Q: The target is an HMA domain-containing protein from Micrococcales, possibly one domain of it: MDDTALLVDGMTCVHCERAVTAELERLPQVEGVEADATSGRVRVLHSAPLNPAVVAEAIADAGYTLRSSAERPRG

The starting binder is a nanobody: QVQLVESGGGLVQAGGSLRLSCAASGYTDSLNVAGWYRQAPGKERELVAGISFTRDYIYYADSVKGRFTISRDNAKNTVYLQMNSLKPEDTAVYYCAARDSSSARFSYWGQGTQVTVSS

The two are predicted to dock like this:
Amino acid sequence: MDDTALLVDGMTCVHCERAVTAELERLPQVEGVEADATSGRVRVLHSAPLNPAVVAEAIADAGYTLRSSAERPRG
Amino acid sequence: QVQLVESGGGLVQAGGSLRLSCAASGYTDSLNVAGWYRQAPGKERELVAGISFTRDYIYYADSVKGRFTISRDNAKNTVYLQMNSLKPEDTAVYYCAARDSSSARFSYWGQGTQVTVSS
């Protein structure tokens, strides 16, 4: 079980958090999602590696934008 | 309640092919993701391939990419795993798993089907 942190632009409310969570949970290897609209941080629990392109697609399908790898959250 | 039944396992020579089937019955309308896991003796169970029912999200483990294909037939409530170019390392019990939209973890599991690849 691995834990990956993402930065997602465009989330502004609890509804946005639920939309991101629902799309990411459609990925077969995803086992949990914790999204925080205030910070734009999304924590993903997964049983197998995430494909960055598929993750970006899922975030876009939810209506938001995955921040590029050139920009990382401060830990 | 959902029931999953695997079929298609067996003994095959290295380089050969098998097609696994996972038939779902019961209250299947709420299912949204299915996957195939495998477990060899003394090893942890691993996700081999997975498919989303409402999006084009598909997962393959690196060890099977290019050799295995997961697919779904909505009309038959059946998920398939086409396994080509089989290797002795693919020997394992293969389990079908599925989940509904209420859980991020697989809740429904089949009985398992043995795949044995001889050299």

Where does it sit?

A: Every structure and outcome here is predicted, not measured. The site spans helices bearing target Glu23, Glu25, Arg26 and Asp61, the Leu27 to Val30 loop, and strand residue Glu31. Numbering is sequential along each chain, and residues are the binder's unless marked as the target's. The best design so far is the reference.

Q: What do Arg55Tyr and Arg99Leu do in the first trial?

A: In CDR2, Arg55 forms a salt bridge with target Glu23; in CDR3, Arg99 hydrogen-bonds to the target backbone at Glu25, Leu27 and Pro28. The variant scores far below the start, with no reliable pose. Both charges vanish, and leucine's side chain cannot donate hydrogen bonds, so either substitution could be responsible.

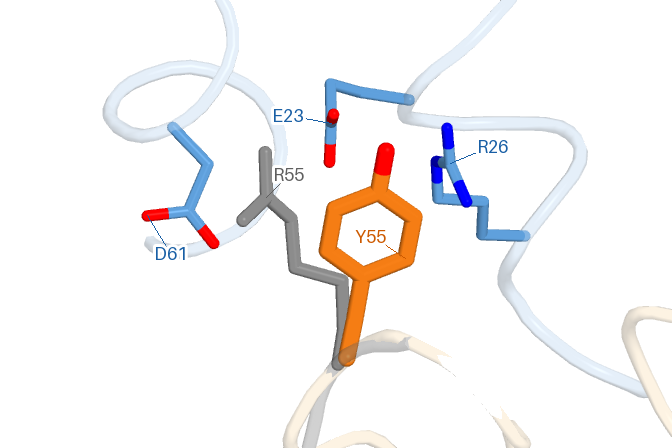
Arg55Tyr overlaid on the earlier pose, with the old side chain gray, the new orange, and target Glu23, Arg26 and Asp61 blue. Here and below, any dashes link polar atoms that lie close in one sampled model; the description keeps to bonds found in a majority of the models.

Q: And Thr54His with Ser101Tyr?

A: Thr54 in CDR2 hydrogen-bonds to target Arg26, while Ser101 in CDR3 has no stable contact. This pair is predicted to bind better and becomes the reference. His54 only grazes target Arg26 and Tyr101 finds no steady partner, but Asn32 in CDR1 gains a hydrogen bond to that arginine, suggesting an indirect benefit.

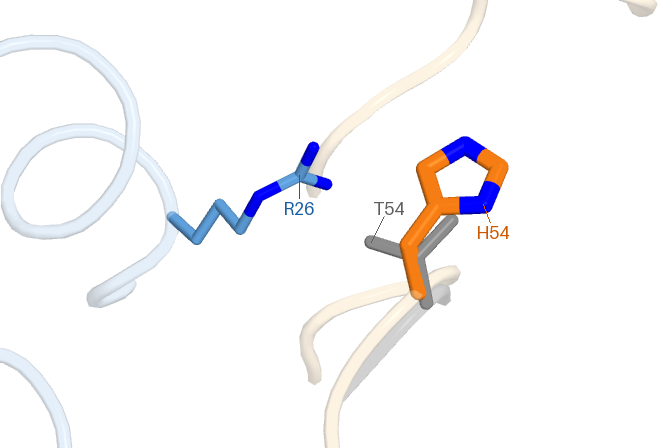
Thr54His beside target Arg26.

Q: What about Tyr57Met and Arg105Lys?

A: Tyr57 in CDR2 hydrogen-bonds to target Glu23 and Asp61 and nestles against target Glu23, Arg26, Leu27, Val54, Glu57 and Ala58. Arg105 in CDR3 pairs with target Glu31. The variant badly underperforms in silico and cannot be placed with confidence. Methionine lacks both ring and hydroxyl, a plausible cause, though lysine may contribute.

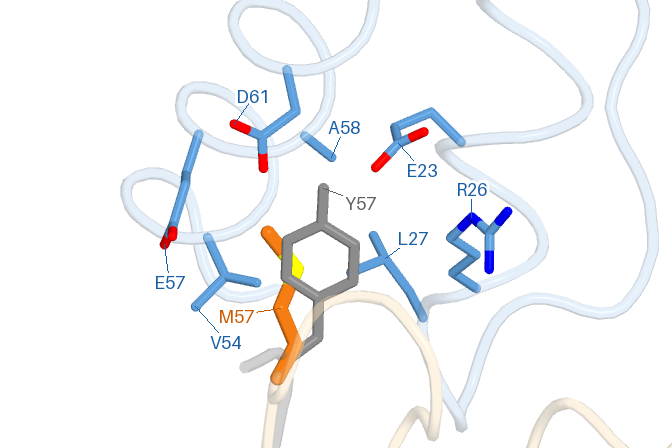
Tyr57Met on the earlier pose, amid target Glu23, Arg26, Leu27 and Asp61.

Q: How does Arg55Tyr fare alongside Tyr59Ile?

A: Arg55 now bridges to target Glu23 and Asp61, and Tyr59 in CDR2 rests on target Pro28, Gln29 and Ala48. Predicted binding is far worse, with no dependable pose. Losing the salt bridges and the broad ring may both matter.

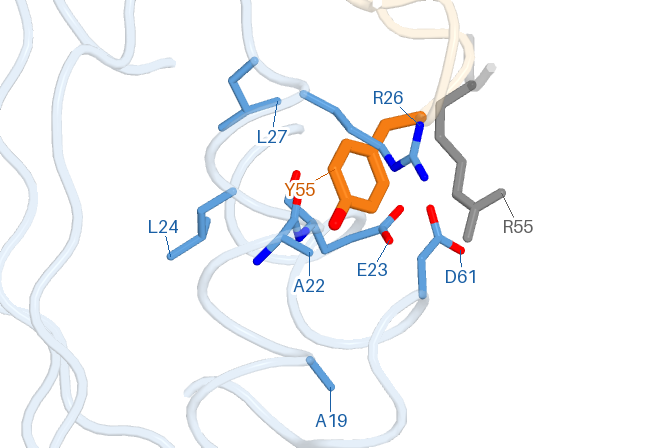
Arg55Tyr on the earlier pose, near target Glu23, Arg26 and Asp61.

Q: And Ala104Gly with Arg105Lys?

A: Ala104 in CDR3 lies against target Glu25 and Glu31, the latter being Arg105's salt-bridge partner. The substitutions are expected to reduce affinity. Gly104 merely brushes target Val30 and Glu31, and Lys105 hardly reaches that glutamate, although Asn32 gains packing against target Arg26. The missing methyl and shorter reach probably loosen this edge.

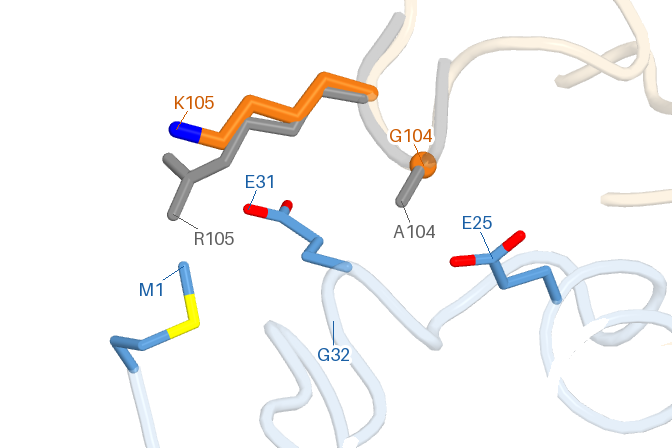
Ala104Gly and Arg105Lys with target Glu25, Glu31 and Gly32.

Q: What happens with Ser52Ala and Arg99Lys?

A: Ser52 in CDR2 skims target Arg26 and Pro28; Arg99 bonds to the target backbone at Glu25, Leu27, Pro28 and Val30. The variant outperforms the reference in silico and replaces it. Ala52 still skims the arginine, and Lys99 keeps the backbone bonds except at target Pro28, where it packs instead. Framework Leu47 and CDR3's Phe106 also settle against that proline, and Arg55 against target Arg26, while Asn32 loses its hydrogen bond. Closer packing may explain the gain, but neither substitution is isolated.

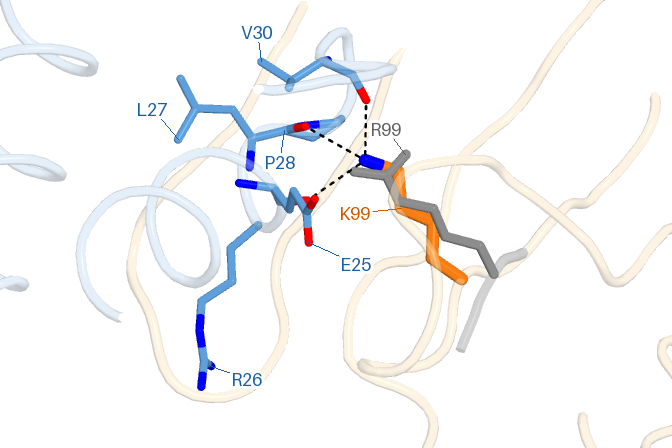
Arg99Lys with target Glu25, Leu27, Pro28 and Val30.

Q: What of Ala52Leu and Asp56Glu?

A: Ala52 lightly contacts target Arg26, and Asp56 in CDR2 sits near the like charge of target Glu57. The pair is predicted to impair binding severely, leaving the pose uncertain. Leucine may crowd a position suited to small residues, and the longer acid may increase repulsion.

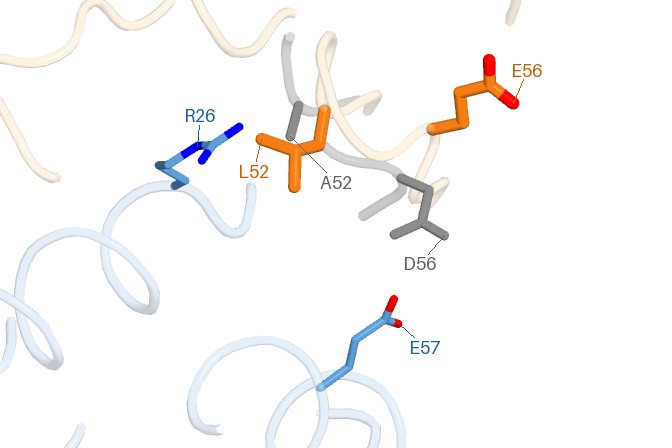
Ala52Leu and Asp56Glu with target Arg26 and Glu57.

Q: And Arg55His with Ala104Lys?

A: Arg55 pairs with target Glu23 and Asp61, while Ala104 meets target Glu25 and Glu31. This trial scores below the reference. His55 offers just a hydrogen bond to target Glu23, Lys104 makes only glancing contacts, and Lys99 loses its packing against target Pro28. Mostly neutral histidine probably replaces arginine poorly, and Lys104 forms no salt bridge despite the nearby acids.

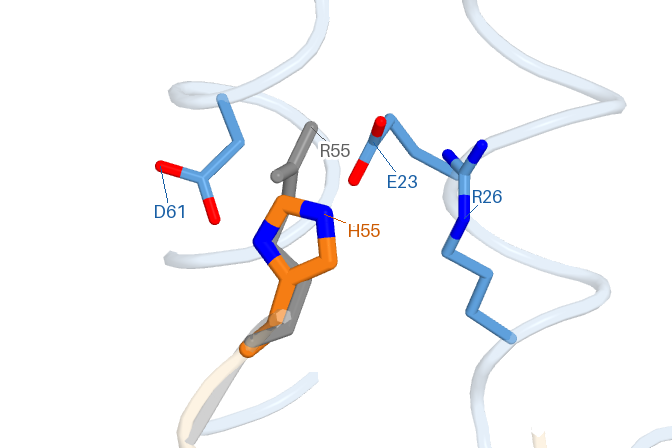
Arg55His with target Glu23, Arg26 and Asp61.

Q: How about Phe53Trp and Arg105Glu?

A: Phe53 in CDR2 grazes target Arg26; Arg105 packs and pairs with target Glu31. Affinity is expected to fall sharply. The pose shifts, neither new residue holds a contact, and Lys99 and Phe106 stop packing against target Pro28. Repulsion between Glu105 and target Glu31 is a likely contributor.

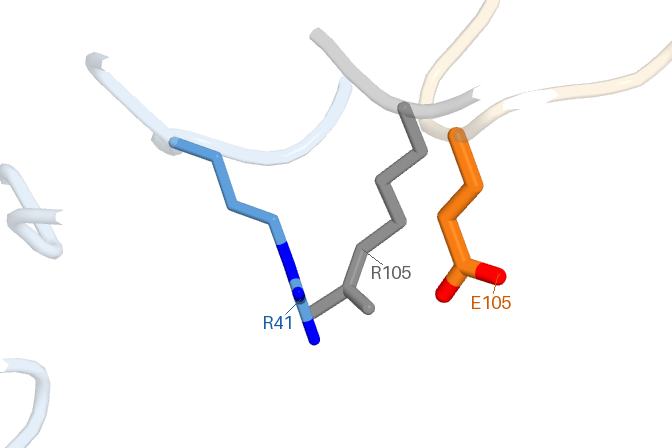
Arg105Glu with target Arg41, the old binder overlaid on the new pose.

Q: What do Arg55Asn and Tyr59Ile give?

A: Arg55 engages target Glu23 and Asp61, and Tyr59 covers target Pro28, Gln29 and Ala48. The design is predicted to bind far worse, and no clear pose emerges. Asparagine is short and neutral, and isoleucine probably cannot cover what the ring does.

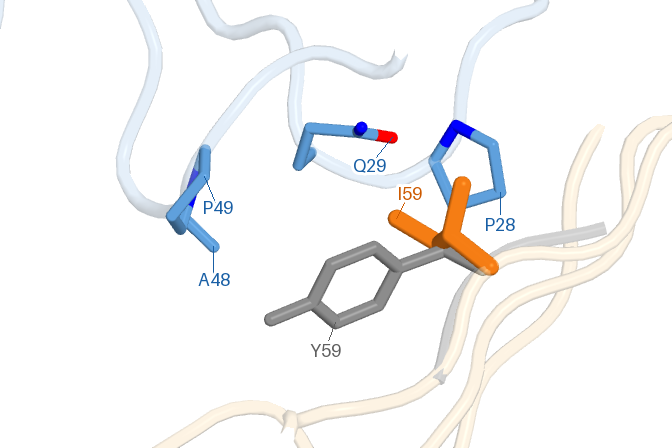
Tyr59Ile on the earlier pose, by target Pro28, Gln29, Ala48 and Pro49.

Q: And Tyr57Phe with Phe106Leu?

A: Tyr57 hydrogen-bonds to target Glu23 and Asp61, and Phe106 leans on target Pro28. The variant falls far below the reference in silico, without a trustworthy pose. Phenylalanine keeps the ring at 57, pointing to the lost hydroxyl, the lost ring at 106, or both.

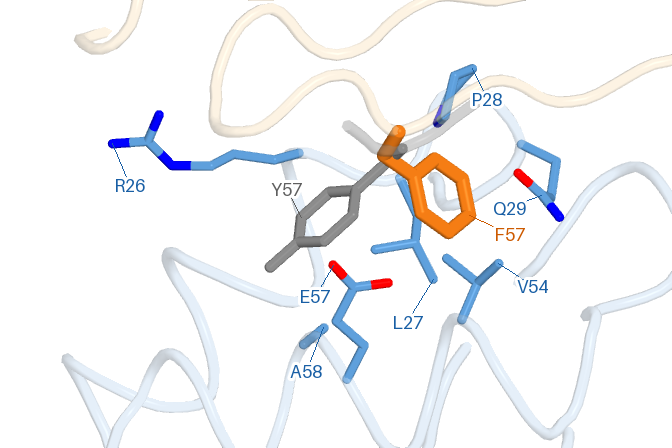
Tyr57Phe on the earlier pose, among target Arg26, Leu27, Val54, Glu57 and Ala58.

Q: What follows from His54Tyr and Phe106Val?

A: His54 brushes target Arg26, while Phe106 contacts target Pro28. Modelled binding is much worse. Tyr54 packs against the arginine, but Arg55 no longer does, and neither Val106 nor Lys99 packs against the proline. These losses seem to outweigh the new contact.

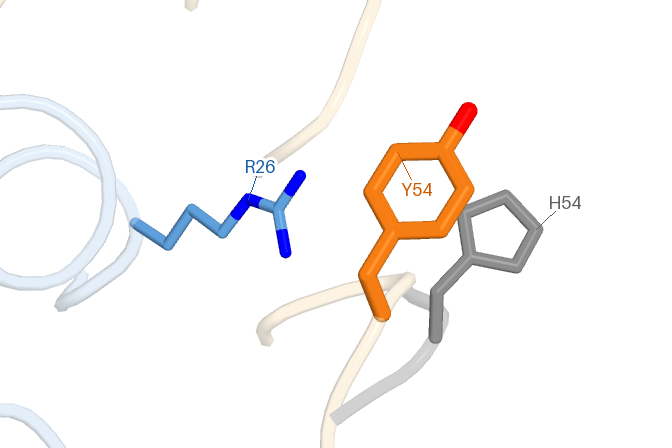
His54Tyr beside target Arg26.

Q: And Val33Ile with Arg55Ser?

A: Val33 in CDR1 sits against target Arg26 and Pro28, and Arg55 bridges to target Glu23 and Asp61. This pair underperforms heavily in silico. Ile33 keeps valine's contacts, but Ser55 has no steady partner and Lys99 loses backbone bonds to target Glu25 and Leu27. The missing arginine is the likelier cause, though isoleucine's bulk could disturb its neighbours.

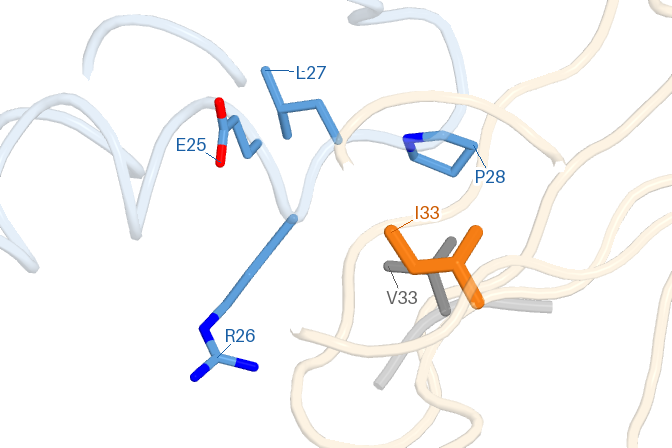
Val33Ile with target Glu25, Arg26, Leu27 and Pro28.

Q: How do Tyr57Phe and Tyr59Leu fare?

A: Tyr57 bonds to target Glu23 and Asp61; Tyr59 lies across target Pro28, Gln29 and Ala48. The substitutions are expected to reduce affinity greatly, and the placement is unresolved. Removing the hydroxyl at 57 is again suspect, as is losing the flat surface at 59.

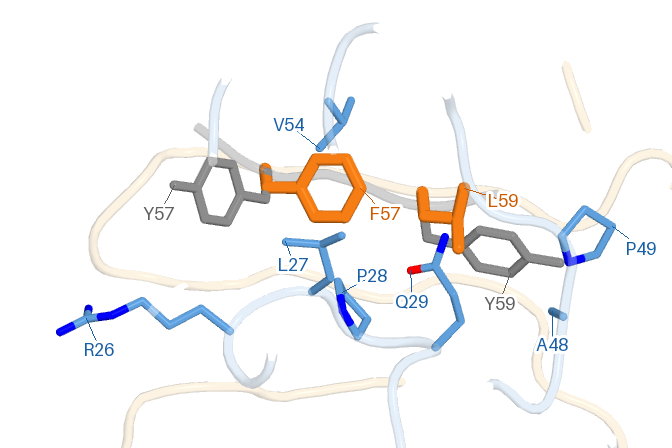
Tyr57Phe and Tyr59Leu on the earlier pose, with target Arg26, Pro28, Gln29 and Ala48.

Q: What about Ile51Leu and Arg55Ile?

A: Ile51 in CDR2 just reaches target Pro28, and Arg55 pairs with target Glu23 and Asp61. The result scores far below the reference, with no convincing pose. Isoleucine cannot pair with those acids, which may explain it, though Leu51's share is unknown.

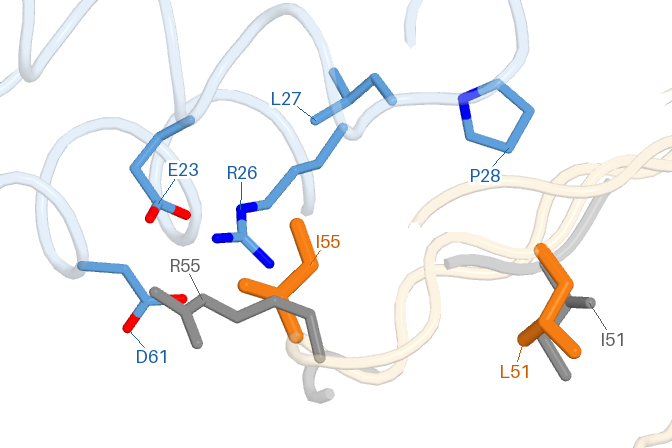
Arg55Ile and Ile51Leu on the earlier pose, with target Glu23, Pro28 and Asp61.

Q: And Phe53Leu with His54Glu?

A: Both old residues only skim target Arg26. The pair is predicted to improve binding and becomes the reference. Leu53 has no stable contact, and Glu54 still only skims the arginine. Opposite charges may help, but the contacts do not explain the gain.

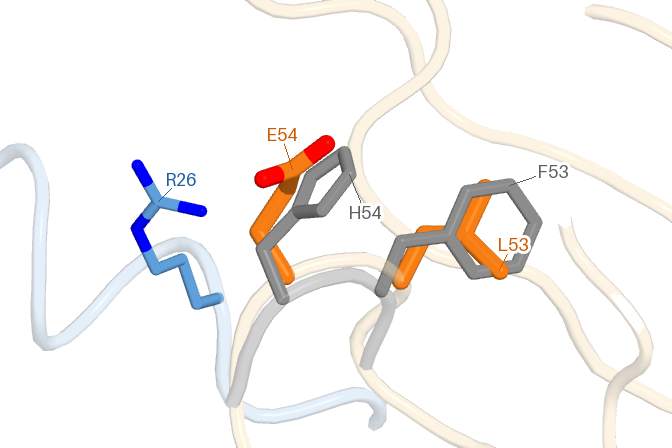
His54Glu and Phe53Leu beside target Arg26.

Q: Which design is best overall?

A: The one carrying Ser52Ala, Phe53Leu, Thr54Glu, Arg99Lys and Ser101Tyr: QVQLVESGGGLVQAGGSLRLSCAASGYTDSLNVAGWYRQAPGKERELVAGIALERDYIYYADSVKGRFTISRDNAKNTVYLQMNSLKPEDTAVYYCAAKDYSSARFSYWGQGTQVTVSS

It is predicted to bind far better than the start, with a confidently modelled interface.

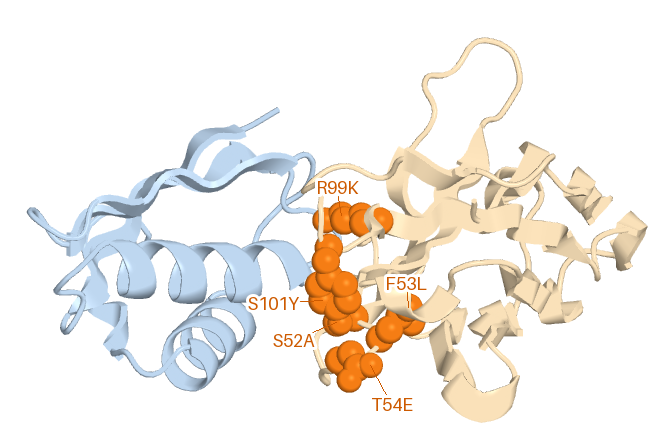
The final complex, with the target pale blue, the binder pale orange, and side chains differing from the start as orange spheres.

Q: What does this target want from a binder?

A: The predictions favor Arg55 and Tyr57 facing target Glu23 and Asp61, one supplying a long positive side chain, the other a ring and hydroxyl. Around target Pro28 they favor hydrophobic and aromatic packing from Val33, Leu47, Tyr59 and Phe106, with Lys99 donating hydrogen bonds to the target backbone. Small Ala104 and long, positive Arg105 suit target Glu31, while Asn32, small Ala52 and perhaps acidic Glu54 suit target Arg26.

Because the substitutions come in pairs, individual roles remain inferences. Still, the predictions argue against removing the charge at 55, the hydroxyl at 57 or the rings at 59 and 106, adding bulk at 52, or shortening or reversing the charged side chain at 105.